Reshaping a minibinder against an actinomycete alpha/beta hydrolase

The target was an alpha/beta hydrolase from Actinomycetes, possibly a single domain of it: MAHSWGGFVGPLVAERAKAAALVLVTAMIPSPAETPADWWARTGHATSGIDDEYELYLHDVPRELGERVLAHDRALAEKMDMDRAYYEPWPLAAWPEVPTRYLLCRDDRFFTPEFVRRHVKERLGIVPDEMPGSHMVMLSRPGELADYLARVLPAG

The starting binder had 67 residues: MNRGFFLILVVSEGLSPEEVKEIKKELKEIYGNVEFKIFNPDDYDEDDFDDEFKDVFELFIEKIKKR

Here is the predicted structure of the unmutated complex.
């Protein structure tokens, strides 16, 4: 499973691991040689004007848990070399030959359903599965996400 | 923009701990210190999970194994 920015990483792991399946959860879908900077410019993604990170990513997550996640993310951002990562060309020449599912989150205010349906169609030519929840659905609806993963992943 | 990413990976049972370590090393060489999680459902340490996600990952593993 690859979530959000993990869309740049998940396909690489799936190829290297010869994974039986890849599940993208409200994730970015890169193209060959595309940097994250290129991805933002080409997709034309715009926020709804929400400045509050909690309202944007975590509006359906219990407050105490959501605040710990934001603190962890801020600490991680201070350690990351985002300038390097942001301009690193995506190293795959094509999407890996792995069965791929995409899960859209209906209440995501950052990657909205309208944006995601367009993005998934243009980049992968598939129709996403849908569930309720925010950008951080694994925190707000962990049981529903677990049930989805059990349903769509191959046994074995 | 930079704050909207979290990486959670579920990797197939076919990966050894050594293979996971090699994949993590390669990804850090490409993207730098980007946070990500790779684990084998049959061979993982619960203490390797961040506290915020530990219960979520345990639930995913339990549900996948019980199919």
């Amino acid at each position: 499973m690859a979530h959000s920015w993990g869309g740049f990483v998940g396909p690489l792991v799936a190829e290297r691991a010869k994974a039986a399946a890849l599940v993208l959860v409200t994730a970015m879908i890169p193209s060959p040689a595309e940097t994250p900077a290129d991805w933002w410019a080409r997709t034309g993604h715009a926020t709804s004007g929400i400045d509050d990170e909690y309202e944007l990513y975590l509006h359906d997550v219990p407050r105490e848990l959501g605040e710990r996640v934001l603190a962890h993310d801020r600490a991680l951002a201070e350690k990351m070399d985002m300038d390097r990562a942001y301009y690193e060309p995506w190293p795959l020449a094509a999407w890996p030959e792995v069965p791929t599912r995409y899960l859209l989150c209906r209440d995501d205010r950052f990657f909205t359903p309208e944006f995601v349906r367009r993005h998934v169609k243009e980049r992968l030519g598939i129709v996403p599965d849908e569930m309720p929840g925010s950008h951080m659905v694994m925190l707000s609806r962990p049981g529903e996400l677990a049930d989805y993963l059990a349903r769509v992943l191959p046994a074995g | 923009m930079n704050r909207g990413f979290f990486l959670i990976l579920v990797v197939s049972e076919g990966l050894s701990p050594e293979e996971v370590k090699e994949i993590k090393k390669e990804l850090k060489e490409i993207y730098g210190n980007v946070e990500f999680k790779i684990f084998n459902p049959d061979d993982y340490d619960e203490d390797d999970f961040d506290d915020e996600f530990k219960d979520v990952f345990e639930l995913f593993i339990e549900k996948i194994k019980k199919r």

The site was broad and largely hydrophobic. The binder's first strand paired with target M1, its first helix covered target V9, L12, V13 and R16, and its second helix lay across target M138, P142 and A146. Its N-terminal loop reached target W40, D73 and Y86. All structures and binding outcomes here came from prediction rather than experiment.

Step 1. The binder received E35Q, F36I and V56L. Loop residue E35 had touched target L76, F36 had no steady partner, and second-helix V56 met target M138 and P142. The variant was predicted to bind more weakly and was dropped. L56 reached target P142, L145 and A146, while binder R3 lost its salt bridge to target D73, a possible cost.

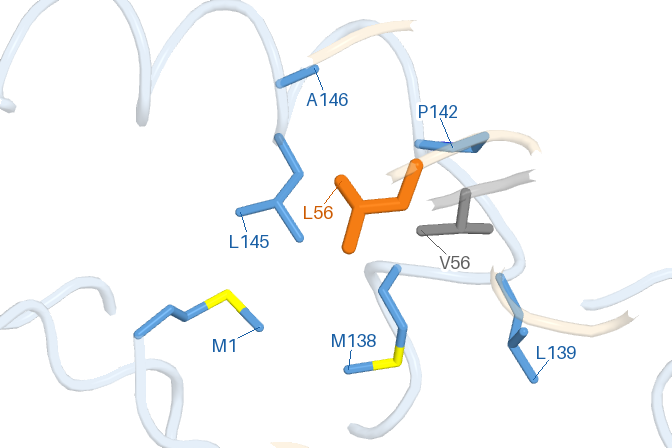
V56L near target M138, P142, L145 and A146, with the old side chain gray, the new one orange and target residues blue. These views use one predicted model apiece and draw its polar contacts as dashes; some don't hold up in repeat predictions, and the text doesn't count them.

Step 2. N2K and F6G changed loop residues that grazed target Y86 and H3 through G6, respectively; L27A shortened a first-helix contact with target V9 and L12. Predicted binding weakened. K2 found target W5, W40 and F110, but A27 hardly reached V9, so lost hydrophobic packing may have outweighed the gain.

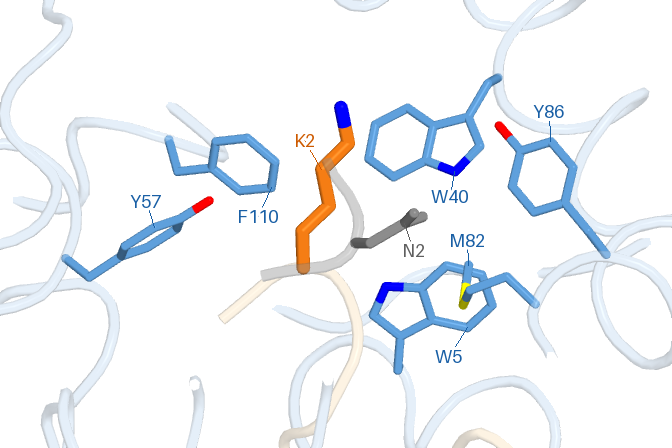
N2K among target W5, W40 and F110.

Step 3. L9S, E35L and L59K replaced residues that paired with target M1, touched L76, and covered P142 and A146, respectively. This design was also expected to bind more weakly. All three replacements made only glancing contacts, and serine and lysine probably suited these nonpolar surfaces poorly.

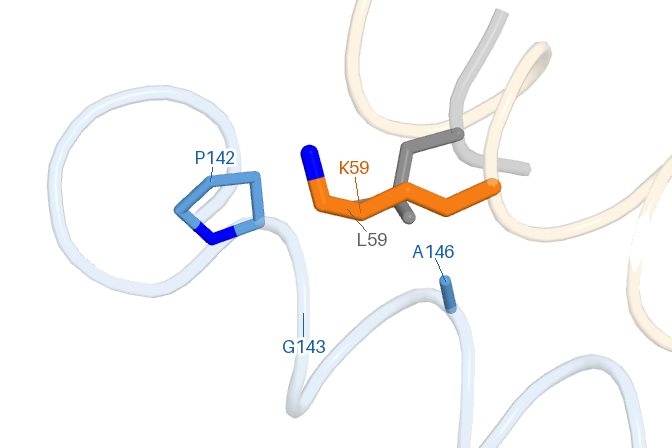
L59K beside target P142, G143 and A146.

Step 4. F6L alone swapped the loop phenylalanine that skimmed target H3 through G6. Predicted binding was essentially unchanged. L6 settled against target W5 and binder F5 paired with that residue's backbone, without evident benefit.

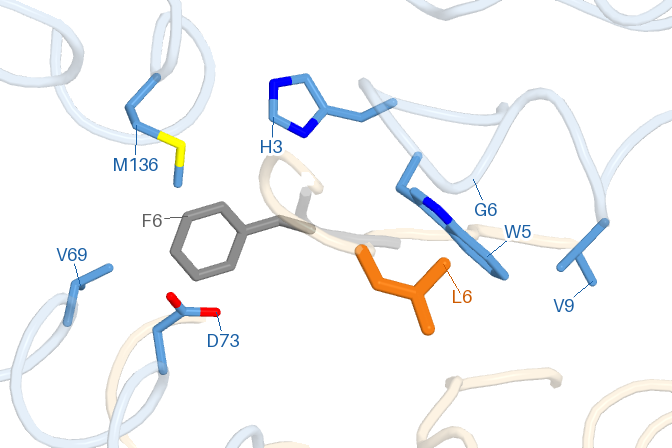
F6L near target H3, W5 and G6.

Step 5. R3N removed the loop arginine that bridged to target D73. The design was predicted to bind about as tightly. N3 only brushed target W5, D73 and M80, suggesting that the bridge was dispensable here and could not alone explain step 1.

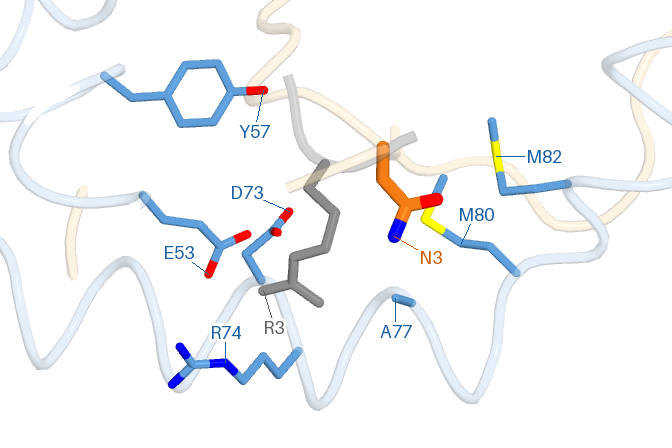
R3N near target D73 and M80.

Step 6. F5N replaced a loop residue loosely touching target S4, W5 and D73, while E35W enlarged the one on target L76. Modelled affinity held level. N5 remained loose, and W35 spread over target H72, L76 and M80 to no net advantage.

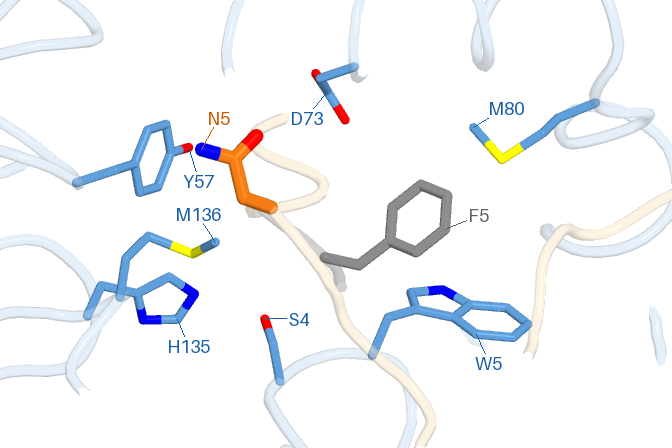
F5N near target S4, W5 and D73.

Step 7. F5L, F6A and L7D rewrote a loop stretch that lightly touched target H3 through G6 and D73. Predicted binding again stayed about the same, leaving the start as the best design so far. L5 gained a backbone hydrogen bond to target H3 and contact with M138, but A6 and D7 offered little.

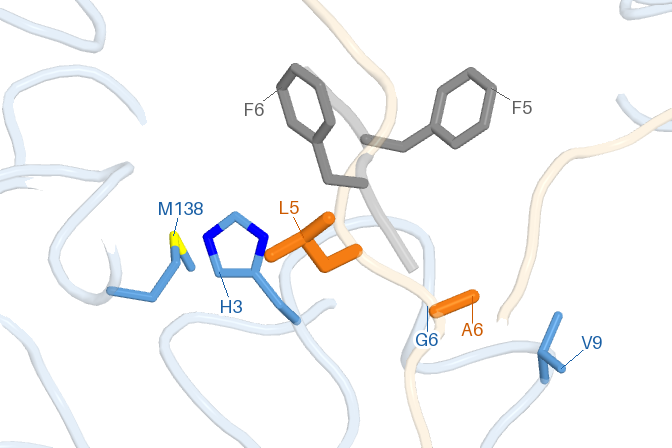
F5L and F6A near target H3 and M138, with the old binder overlaid on the new pose.

Step 8. F5L, V56L and L59P came together. F5 had grazed target S4, W5 and D73, while V56 and L59 shared the target patch of M138, P142 and A146. The combination was predicted to bind more tightly and became the best design so far. The pose shifted: L5 nestled against target Y57, D73 and M136, L56 moved to target R68, V69 and H72, and binder F6 made a backbone hydrogen bond to target D73. Both leucines had appeared earlier without a net gain, so perhaps proline, which disrupts helices, helped reposition them.

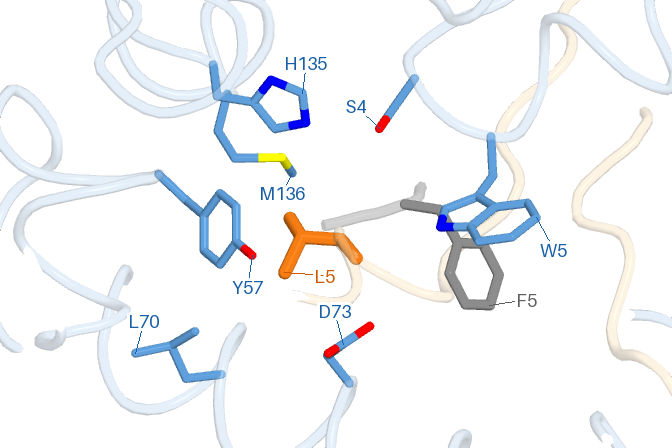
F5L among target Y57, D73 and M136.

Step 9. The swaps were I8L, I30D and E52V. Strand residue I8 had rested on target W5 and V9, first-helix I30 met target R84 and E88, and second-helix E52 hydrogen-bonded to target H72. Predicted binding was much weaker. D30 bridged to target R84 and the other replacements found nonpolar partners, but the pose moved and binder R3, L5 and F6 lost contacts, plausibly loosening the loop.

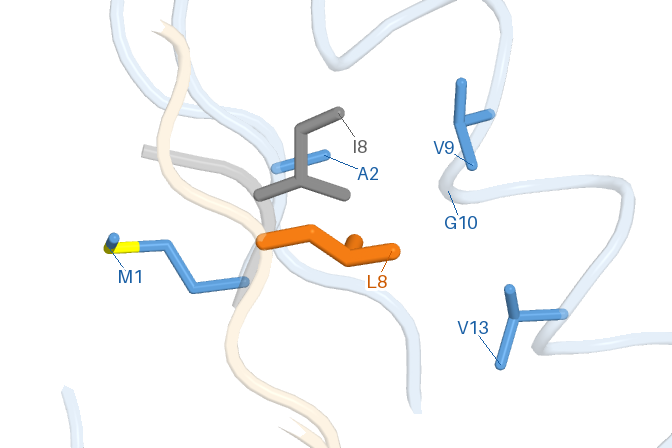
I8L near target A2, V9 and G10, with the old binder overlaid on the new pose.

Step 10. L9Y enlarged a strand residue that touched target M1 and M138 and paired with the backbone of target H3. Computed affinity scarcely moved. Y9 lay against target G6 instead, and new contacts elsewhere may have compensated. The swap was not kept.

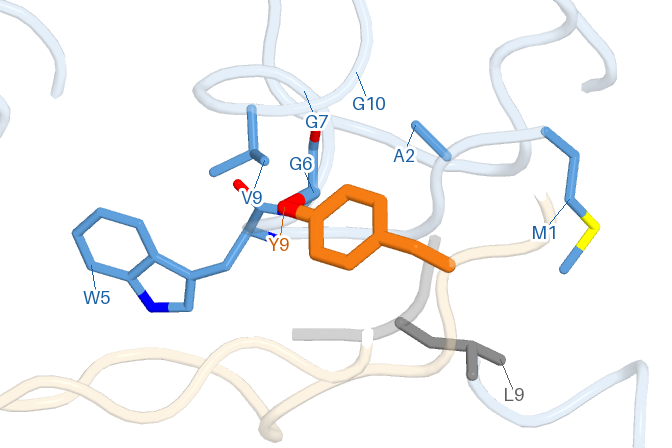
L9Y near target M1 and G6.

Step 11. K63V shortened a second-helix lysine lying on target P142 and G143. The binder was predicted to bind more weakly. V63 touched target P142 and A146, but distant contacts vanished, including binder E22's salt bridge to target R16. Valine's poor fit in helices may have contributed.

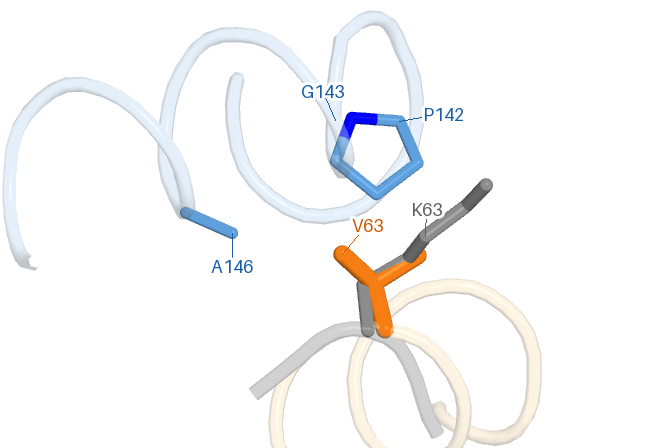
K63V beside target P142, G143 and A146.

Step 12. L56V reverted the leucine on target R68, V69 and H72. Predicted affinity fell sharply. V56 met target L65 and L139 instead, and binder R3 lost its bonds to target W5, E53 and D73. This lone swap showed that position 56 mattered in this background, probably because valine was too short to hold the same patch.

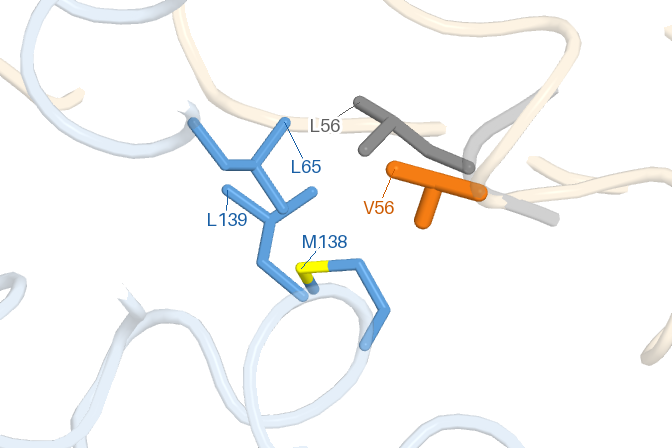
L56V near target L65 and L139, with the old binder overlaid on the new pose.

Step 13. L9M, I30Y and F53N were combined. L9 had engaged target M1, H3 and M138, I30 met target R84 and E88, and second-helix F53 grazed target H72. The result was predicted to bind far more weakly. N53 hydrogen-bonded to target H72, but M9 kept only target M1 and Y30 moved to target P91. Lost backbone bonds were a plausible cause.

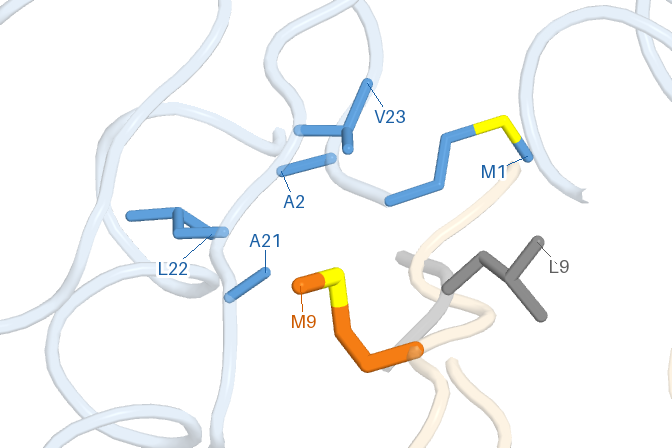
L9M near target M1 and A2, with the old binder overlaid on the new pose.

Step 14. L5V altered the loop contact with target Y57, D73 and M136, while I23D and E26D changed the helix face on target V13 and R16. Modelled binding became much weaker. The pose shifted, V5 only brushed target D73, and D23 lost target V13, although D26 kept the bridge to target R16. Reduced hydrophobic packing probably contributed.

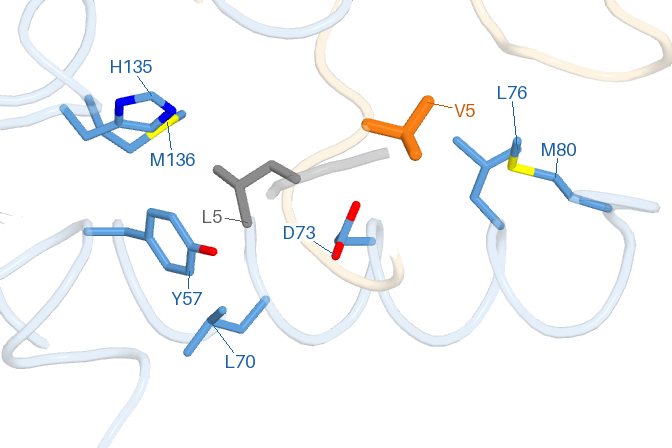
L5V near target Y57, D73 and M136.

Step 15. N33I replaced a loop asparagine hydrogen-bonded to the backbone of target K79 and D81. This design was predicted to bind much more weakly. I33 lay against target L76, K79 and M80 without those bonds, suggesting that nonpolar contact could not substitute for them.

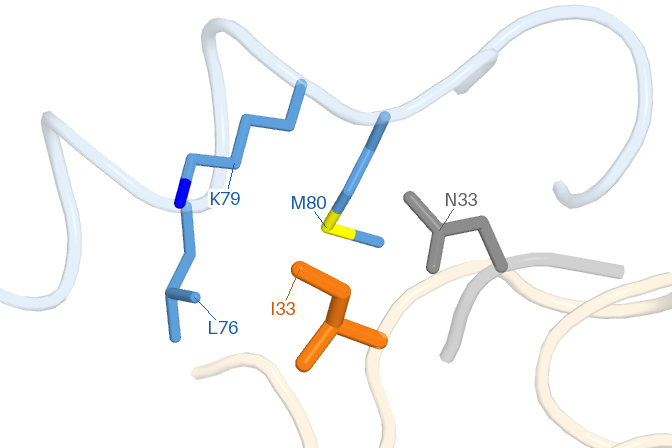
N33I near target L76, K79 and M80, with the old binder overlaid on the new pose.

Step 16. N33M removed the same asparagine, and P59F replaced the proline skimming target P142. Predicted binding weakened. M33 found target W5, M82 and A85, and F59 covered target P142, G143 and A146. However, the pose shifted and the hydrogen bonds from binder positions 6 and 33 disappeared, probably outweighing the extra packing.

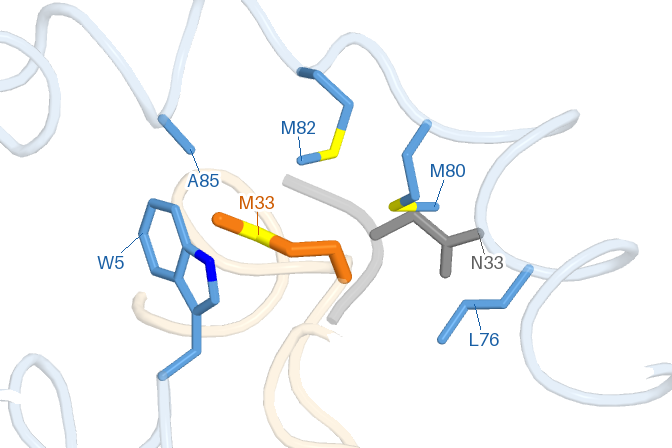
N33M near target W5, M82 and A85, with the old binder overlaid on the new pose.

Step 17. N2P swapped a loop asparagine that touched and hydrogen-bonded to target T47. The design was predicted to bind more tightly and was carried forward. P2 rested against target W40. Proline sits well on aromatic rings and restricts the backbone, and either property could have helped.

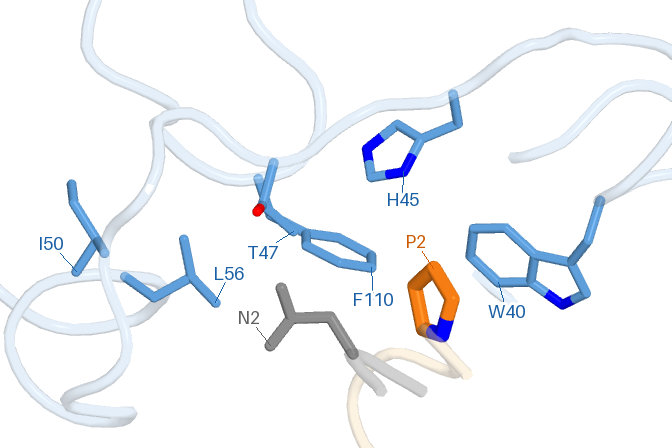
N2P near target W40, T47 and L56.

Step 18. S12V changed a strand residue grazing target V13, and D55E lengthened a second-helix acid bridged to target R68. Predicted binding tightened, making this the best design so far. Both positions kept their contacts, so these did not explain the gain. Elsewhere, binder R3 met target W40 and binder G4 made a backbone hydrogen bond to target Y57. Valine's preference for strands and glutamate's for helices may have steadied the fold.

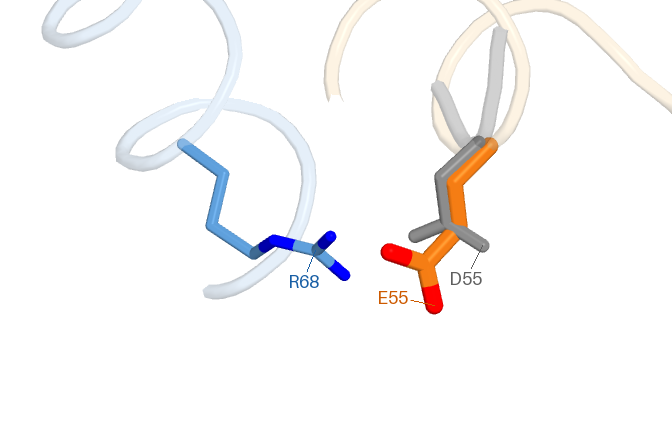
D55E beside target R68.

Step 19. The swaps were L56M, F57W and K66Y. L56 had covered target R68, V69 and H72, neighbouring F57 covered target M136, M138 and L139, and K66 in the tail brushed target G156. Predicted affinity was about the same, and none was retained. M56 and W57 held the same patches, with M56 adding target L65, while Y66 had no steady partner. Both patches apparently tolerated other large hydrophobic residues.

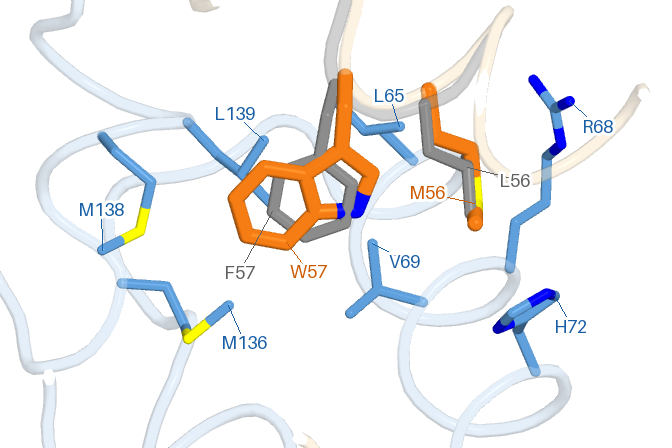
L56M and F57W against target R68, V69, H72, M136, M138 and L139.

The best design overall came from step 18 and carried N2P, F5L, S12V, D55E, V56L and L59P. It had a confidently modelled interface and was predicted to bind far more tightly than the start: MPRGLFLILVVVEGLSPEEVKEIKKELKEIYGNVEFKIFNPDDYDEDDFDDEFKELFEPFIEKIKKR

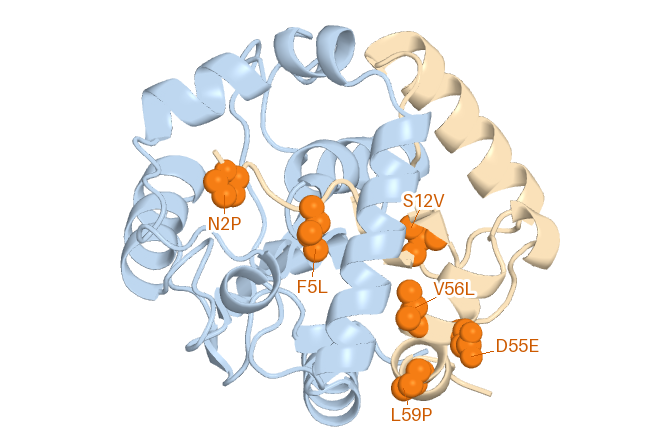
The whole final complex, with the target pale blue, the binder pale orange and side chains that differ from the start as orange spheres.

The predictions favored a binder with hydrophobic anchors and well-placed backbone hydrogen bonds. Single swaps gave the clearest evidence, supporting proline at binder position 2, asparagine at 33 against the backbone of target K79 and D81, leucine at 56 against target R68, V69 and H72, and lysine over valine at 63.

Combined swaps and the final contacts pointed, less firmly, to leucine at 5 beside target Y57 and M136, a hydrophobic strand paired with target M1 and H3, nonpolar residues at 23 and 27, and aromatics at 57 and 60 around target M138. Binder glutamates 22 and 26 complemented target R16, as 52 and 55 did target R68. The predictions disfavored shortening the anchors at 5, 23, 27 and 56, or trading the hydrogen bonds at 33 for hydrophobic bulk.